# Fitting a nanobody to a bacterial rhodanese-related sulfurtransferase

The surface that this nanobody covers on its target, a bacterial rhodanese-related sulfurtransferase, is formed mainly by a strand and a neighbouring helix. It mixes hydrophobic isoleucines and alanines with several acidic side chains and an arginine.

Target sequence: MNIQKLSEWYLKQCDGDWEHSFGVKIDTLDNPGWSVSIDLKETDLESLIFETIDIERDAANWVFCKVEECRFQGACGPQNIDELLAIFIAWSDSC

Starting nanobody: QLQLVETGGGLVKPGGSLRLSCVVSGFTLNNLEMAWVRQAPGKELEWVSSILSISGHTYYEDSVKGRFTISTDNAKNTLYLQMSSLKPEDTAVYYCARYISGRIGMDYWGQGTQVTVSS

This is the structural model for those sequences.
Amino acid sequence: MNIQKLSEWYLKQCDGDWEHSFGVKIDTLDNPGWSVSIDLKETDLESLIFETIDIERDAANWVFCKVEECRFQGACGPQNIDELLAIFIAWSDSC
Amino acid sequence: QLQLVETGGGLVKPGGSLRLSCVVSGFTLNNLEMAWVRQAPGKELEWVSSILSISGHTYYEDSVKGRFTISTDNAKNTLYLQMSSLKPEDTAVYYCARYISGRIGMDYWGQGTQVTVSS
């Protein structure tokens, strides 16, 4: 569900130029878990404030998000990827 | 001044329902995880439920799953716990708290509201 919303956000940034320099990276971590990096430069989110989220519920259930150097940088436990994406989407909609 | 004020406790018969409210002042619920915890007579503090406001993701202690529902209303800066199918074992003082992270638990607490489930 939230992967579709991320795809829609990504499409909005694609103007024939942005997507050649910037984008979204999703990868696995050996914690285990997921990482998500989303470029914010030249988007409506570039100057929008994000208060860091750092929540560890247990060893497999955690989420971490920050905005630094014009990138949304998130990490989470192996079953928290949808929650991580929901945080980004909710933040992106707060404009 | 950060404040958390719980209301909605009371005496209820087994099988009954109550809705607890926690009005938050001094900070917004946005990027915070909020929790309900309880302390039954003679027992340790027990985590009950948590919600991360921005995502709406919720978590429950096993004994309350399916009976309790945590929610927020960000416009009112209020945290709720809807309790149904109440049991005598649910008798406790219920607190709302701001969750910090990890094993630290919570850094700020309300004054609590008494819930008593008895025939």

Every gain, loss and neutral result below is a computational estimate rather than a measurement, as is every structure. Residues are numbered sequentially along each chain, without an antibody numbering scheme. Each trial makes one replacement in the binding loops (CDRs) of the incumbent, the best binder so far.

## What does serine 55 to valine do?

The predicted effect is negative, and the starting design remains the incumbent. In the binder's CDR2, Ser55 rests against the target's Glu83. With valine, no reliable binding arrangement emerges, so it is only an inference that a small, polar residue suits this spot better.

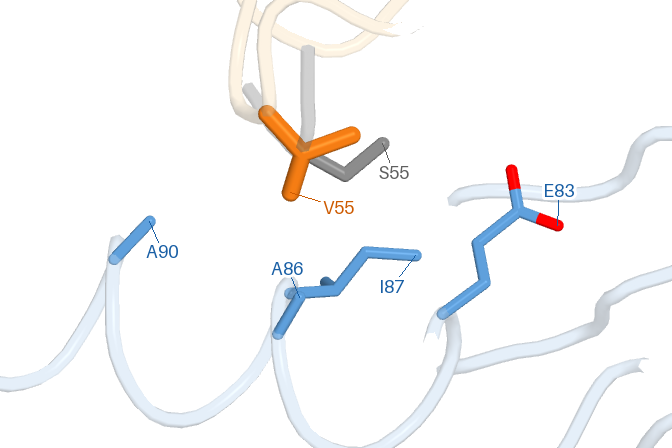
Serine 55 to valine, with the old side chain in gray, the new one in orange and target residues, including Glu83 and Ile87, in blue. These views use one predicted model apiece and draw its polar contacts as dashes; the description keeps to bonds found in a majority of the models.

## How does histidine 57 to tyrosine fare?

It outperforms the incumbent in silico by a wide margin and is carried forward. His57, in CDR2, touches only Glu83 on the target helix. Tyrosine keeps that contact, lies against the target's Asp82 as well and hydrogen-bonds to it. The larger ring probably covers more of the helix.

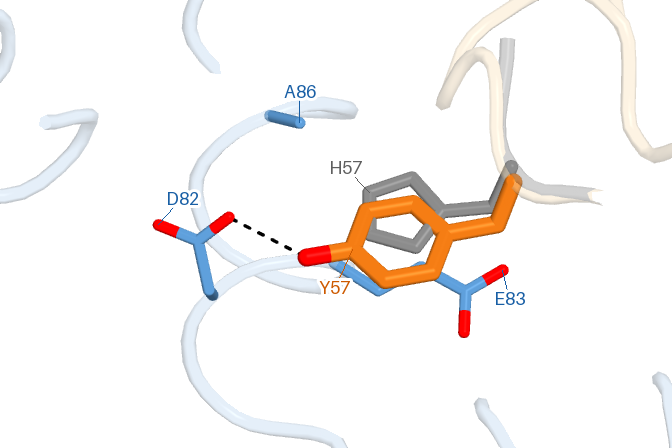
Histidine 57 to tyrosine, beside target Asp82, Glu83 and Ala86.

## What follows from asparagine 31 to proline?

This replacement is predicted to be very damaging. Asn31, in CDR1, hydrogen-bonds to the backbone of target Glu51 and sits against both Glu51 and Ile53. Proline, which cannot donate a hydrogen bond, only grazes them. The backbone bond between binder Gly102 and target Glu56 also disappears, suggesting a disturbance beyond CDR1.

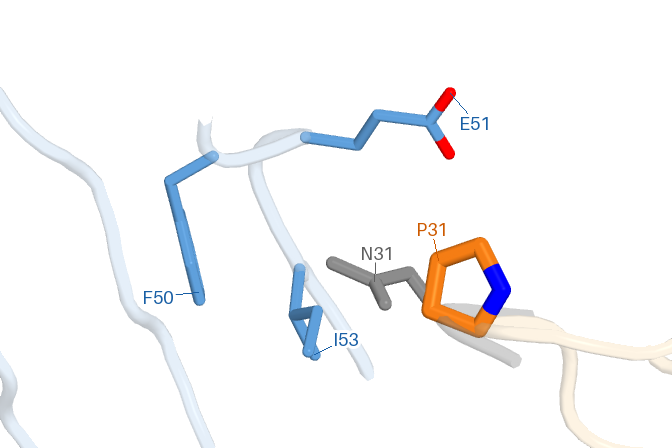
Asparagine 31 to proline, near target Phe50, Glu51 and Ile53.

## What about serine 55 to phenylalanine?

The predicted effect is strongly negative. In this incumbent, Ser55 hydrogen-bonds to target Glu83 and nestles against it and Ile87. The phenylalanine variant cannot be placed on the target with confidence. Like valine, phenylalanine adds bulk and removes a hydroxyl, and either change could be responsible.

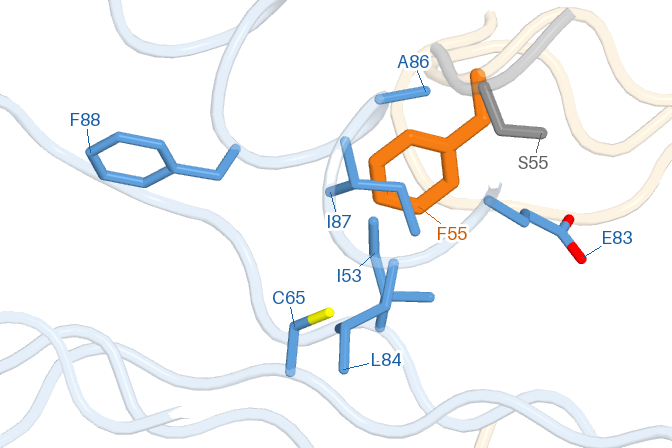
Serine 55 to phenylalanine, with the variant overlaid on the earlier design's pose near target Glu83, Ala86 and Ile87.

## How does asparagine 31 to isoleucine compare?

It underperforms in silico, so Asn31 stays. Isoleucine still leans on target Glu51 but gives up the bond to its backbone and the contact with Ile53. A new salt bridge between binder Arg103 and target Glu56 apparently does not make up for the missing amide.

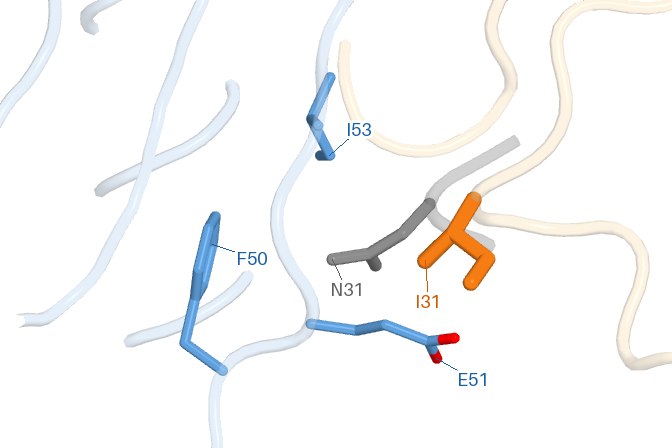
Asparagine 31 to isoleucine, with target Phe50, Glu51 and Ile53.

## What does serine 101 to phenylalanine change?

It is predicted to be harmful and is dropped. Ser101, in CDR3, brushes target Glu56, while phenylalanine brushes Asp54, whose backbone gains a hydrogen bond to binder Gly102. The contacts do not explain the decline, though the large ring finds little target surface to cover.

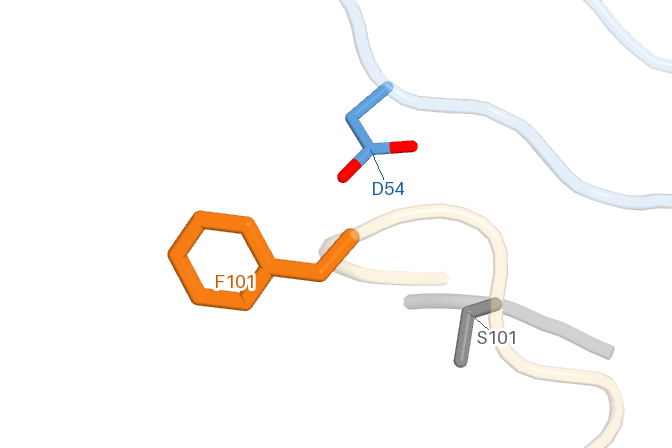
Serine 101 to phenylalanine near target Asp54, with the old binder overlaid on the new pose.

## What comes of tyrosine 99 to arginine?

The predicted effect is positive, and Arg99 joins Tyr57 in the incumbent. Tyr99, in CDR3, hydrogen-bonds to the backbone of target Glu56. Arginine instead lies against target Arg57, despite their shared positive charge. Arginines can stack, and nearby acidic groups may soften the repulsion.

Other binder contacts shift too. Gly102 moves its backbone bond from target Glu56 to Asp54. Tyr59 gains a hydrogen bond to target Asn80 and packing against Glu83, while Ser55 lets go of Glu83. The benefit may lie in this wider rearrangement.

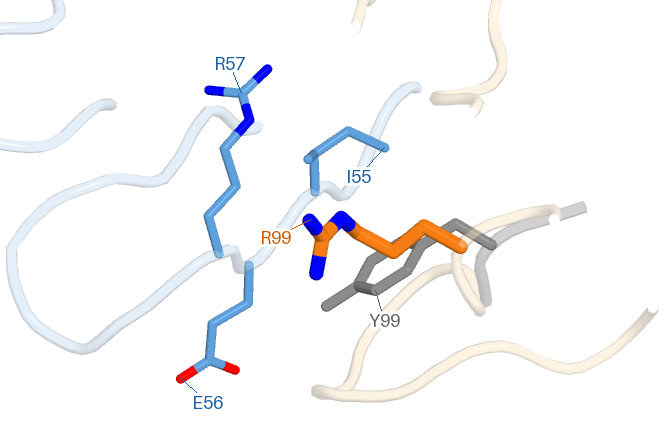
Tyrosine 99 to arginine, alongside target Ile55, Glu56 and Arg57.

## How does glutamate 33 to tyrosine turn out?

The variant underperforms severely in silico. Glu33, in CDR1, forms a salt bridge with target Arg57 and presses against it and Ile55. Tyrosine leaves the complex without a dependable model. Losing the negative charge that complements the target's arginine is a likely cause, though added bulk may contribute.

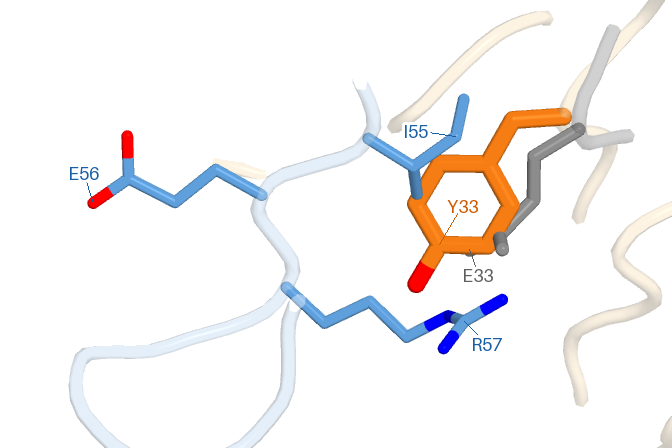
Glutamate 33 to tyrosine, with the variant overlaid on the earlier design's pose beside target Ile55, Glu56 and Arg57.

## What is the effect of leucine 52 to methionine?

It is predicted to be very harmful. Leu52, in CDR2, contacts Ile87 on the target helix, whereas methionine meets Ile53 on the strand. Binder Ser55 picks up target Ala86, and binder Tyr59 loses target Asn61. Leucine and methionine are both hydrophobic, so leucine's branched shape is probably what matters.

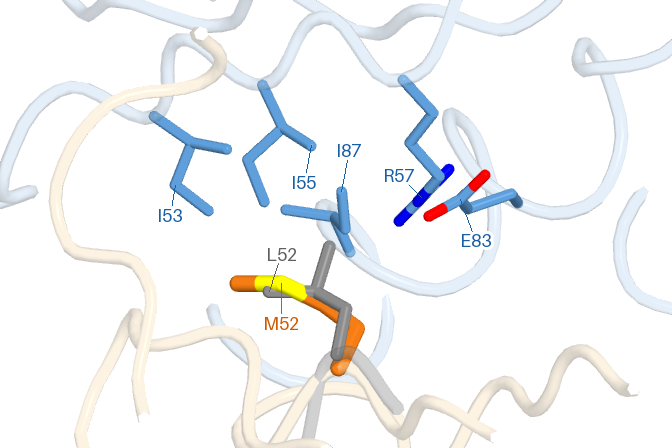
Leucine 52 to methionine, among target residues including Ile53, Ile55 and Ile87.

## What does isoleucine 100 to alanine do?

This replacement is predicted to be advantageous, and the incumbent now carries Tyr57, Arg99 and Ala100. Either side chain at this CDR3 position only skims target Asp54. Meanwhile, binder Tyr59 loses its bond to target Asn80 and its packing against Asn61 and Glu83. These contacts do not account for the gain; a smaller residue may help the loop settle.

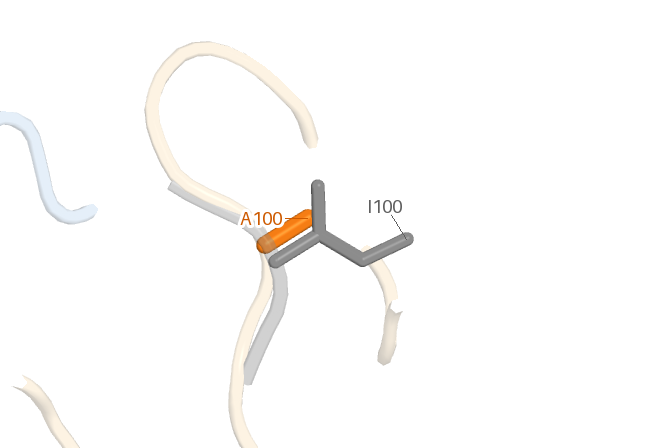
Isoleucine 100 to alanine, with no target residue close enough to be drawn.

## How does glycine 102 to valine fare?

The predicted effect is large and negative. Binder Gly102 makes a backbone-to-backbone hydrogen bond with Asp54 on the target strand, while valine holds no consistent contact with the target. Glycine allows backbone angles that branched valine resists, and CDR3 may need them to meet the strand.

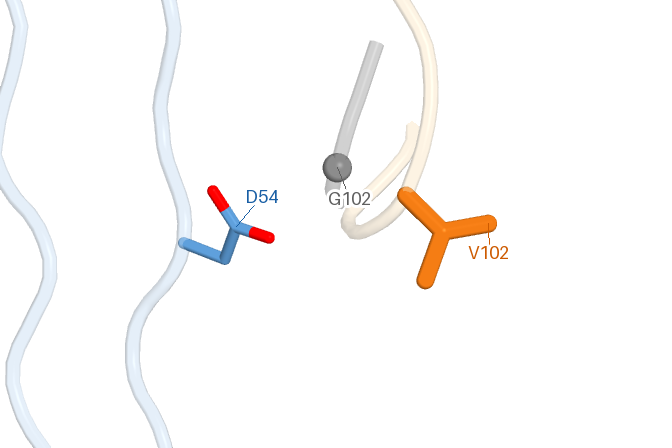
Glycine 102 to valine, near target Asp54.

## What follows from tyrosine 59 to phenylalanine?

In silico, it underperforms by a wide margin. Tyr59, in CDR2, hydrogen-bonds to target Arg57 and Glu83 and rests against Arg57, linking strand and helix. The phenylalanine variant has no trustworthy placement. Since only the hydroxyl is removed, those hydrogen bonds appear central.

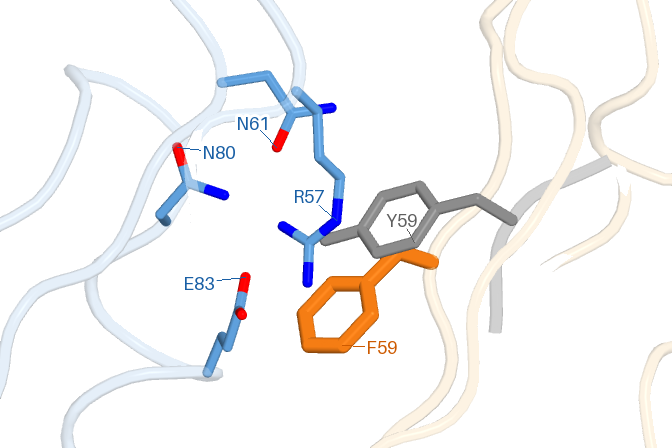
Tyrosine 59 to phenylalanine, with target Arg57, Asn61, Asn80 and Glu83.

## What about glycine 102 to lysine?

Lysine is predicted to be harmful, though less so than valine. It preserves the backbone bond with target Asp54 and adds packing against that residue. Keeping the bond may limit the cost, but the loop still seems to prefer glycine's flexibility.

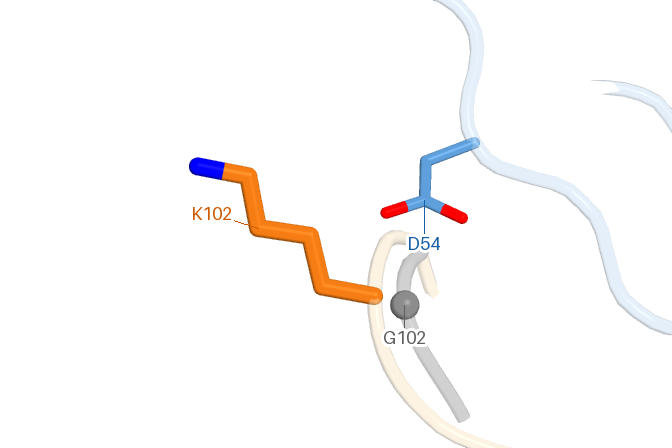
Glycine 102 to lysine, beside target Asp54.

## What does asparagine 31 to proline do alongside Arg99 and Ala100?

The predicted effect is again negative, but milder. Proline now sits against target Glu51 and Ile53, yet still lacks the bond to the Glu51 backbone. Binder Ile54 gains contact with target Ile53, and binder Ser55 loses target Ile87. Every replacement tried at position 31 removes the same hydrogen bond, which suggests that packing cannot stand in for it.

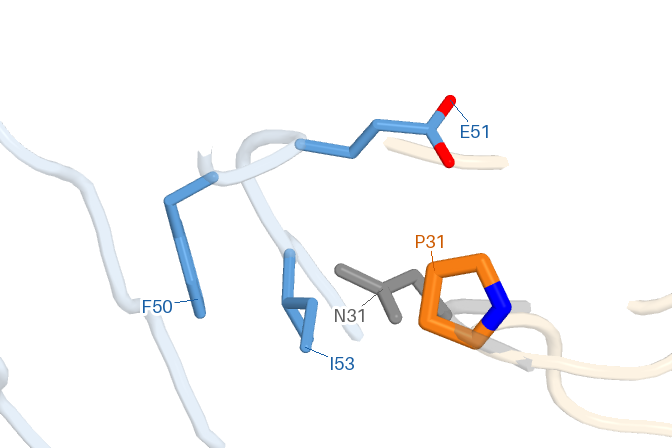
Asparagine 31 to proline, shown with target Phe50, Glu51 and Ile53.

## How does alanine 100 to proline compare?

It is predicted to be highly damaging, so alanine stays. Both residues make only glancing contact with target Asp54. Binder Ser55 gains a hydrogen bond to target Glu83, and binder Ser101 one to the Asp54 backbone, while the charge of binder Arg99 no longer sits close to target Arg57. These changes do not explain the loss, which may come from proline constraining the loop.

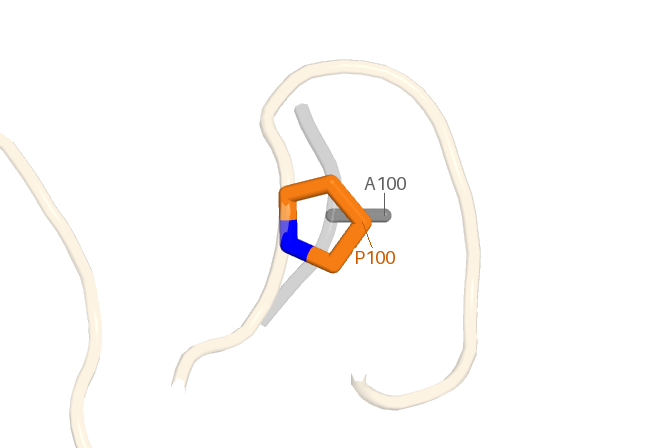
Alanine 100 to proline, with no target residue near enough to show.

## What comes of tyrosine 59 to lysine?

The variant greatly underperforms the incumbent in silico. Lysine could in principle pair with target Glu83, but it finds no stable partner, and tyrosine's bonds to Arg57 and Glu83 are gone. Binder Asn31 also loses target Glu51, and binder Tyr57 loses its bond to target Asp82 while gaining contact with Arg57. Tyr59 thus seems to help position the whole binder.

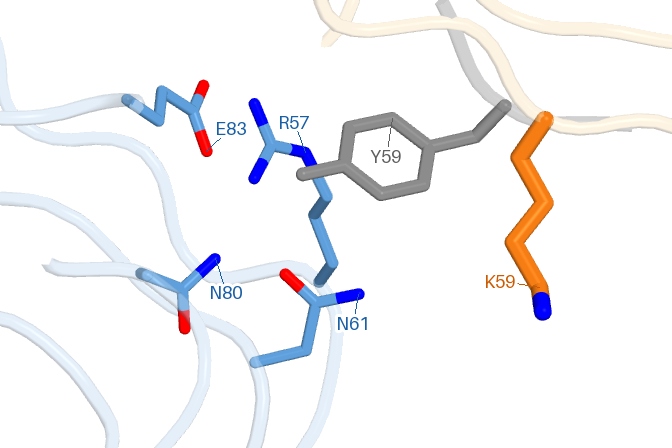
Tyrosine 59 to lysine, near target Arg57, Asn61, Asn80 and Glu83.

## What does serine 101 to aspartate change?

Its predicted effect is negative. Serine and aspartate both lie at the fringe of target Asp54. Elsewhere, binder Leu52 gains target Ile55 and binder Ser55 loses target Ile87. Repulsion from the acidic strand is plausible, but uncharged phenylalanine also underperforms, so the position may simply favor a small, neutral residue.

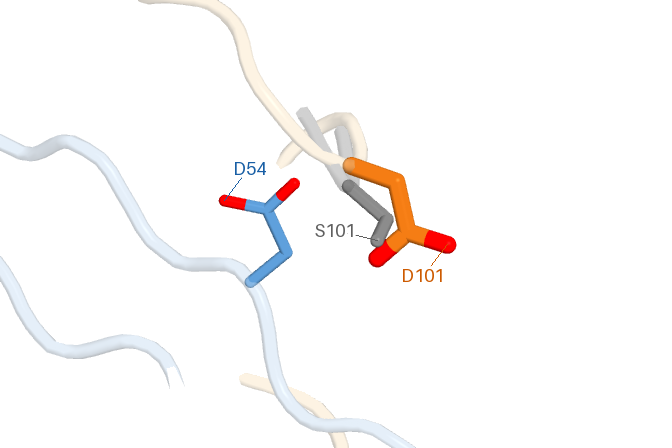
Serine 101 to aspartate, with target Asp54.

## How does tyrosine 59 to arginine turn out?

This replacement is predicted to be severely harmful. Arginine still contacts target Arg57, but brings a like charge close and makes neither of tyrosine's hydrogen bonds. Binder Ile54 loses target Ile87, although binder Leu52 and Ser55 gain target Ile55 and Ala86, respectively. As with phenylalanine and lysine, the missing link between strand and helix is the likely cost.

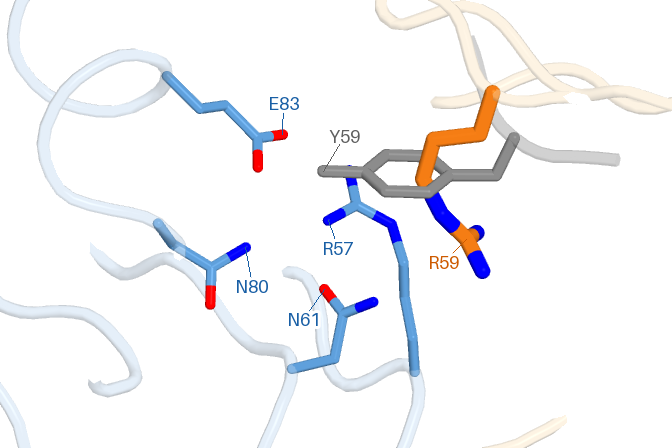
Tyrosine 59 to arginine, beside target Arg57, Asn61, Asn80 and Glu83.

## What is the effect of tyrosine 57 to phenylalanine?

It is predicted to be tolerated, with no clear change, and the incumbent keeps Tyr57. Phenylalanine loses the hydrogen bond to target Asp82 but still covers Asp82 and Glu83, and reaches Ala86 too. Binder Ser55 loses target Ile87. The earlier gain over histidine therefore probably owes more to the ring than to the hydroxyl.

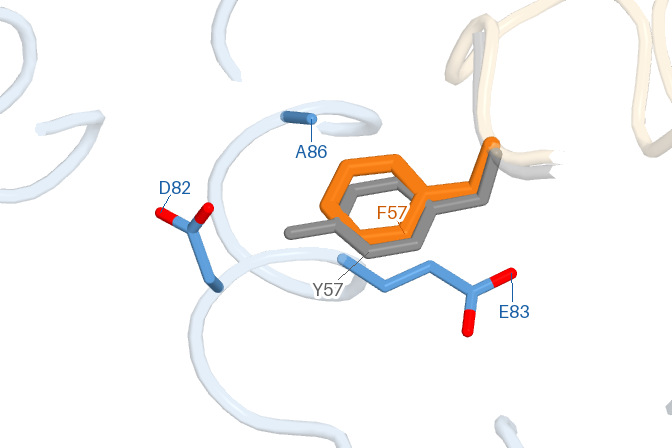
Tyrosine 57 to phenylalanine, with target Asp82, Glu83 and Ala86.

## The design with Tyr57, Arg99 and Ala100

The best design combines histidine 57 to tyrosine, tyrosine 99 to arginine and isoleucine 100 to alanine. It far outperforms the start in silico, and its interface is modelled with confidence.

Final sequence: QLQLVETGGGLVKPGGSLRLSCVVSGFTLNNLEMAWVRQAPGKELEWVSSILSISGYTYYEDSVKGRFTISTDNAKNTLYLQMSSLKPEDTAVYYCARRASGRIGMDYWGQGTQVTVSS

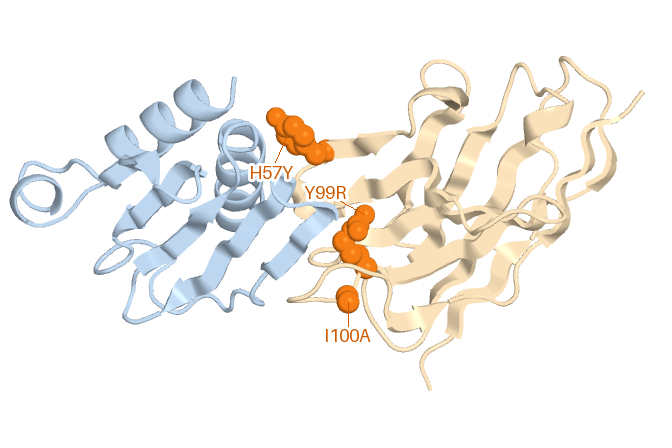
The whole final complex, with the target in pale blue, the binder in pale orange and side chains that differ from the start as orange spheres.

## What this target wants from a binder

The predictions favor a set of precise polar contacts. Binder Tyr59 links target Arg57 and Glu83 through its hydroxyl, and binder Glu33 supplies the opposite charge to Arg57. Two more binder residues hydrogen-bond to the target's backbone: Asn31 at Glu51, and flexible Gly102 at Asp54.

Against the helix, the models prefer a six-membered aromatic ring at binder position 57, with or without a hydroxyl. They also favor leucine at 52 and a small serine at 55, which joins binder Ile54 against target Ile87. In CDR3 they favor arginine at 99, alanine at 100 and serine at 101, for reasons the direct contacts leave uncertain.

The replacements predicted to be damaging show what to avoid in the binder: proline at 31 or 100, added bulk at 55, 101 or 102, methionine at 52, and removal of the polar groups at 31, 33 or 59. Although the target surface is acidic, positive charge is no general remedy, since its predicted effect is positive at 99 but negative at 59 and 102.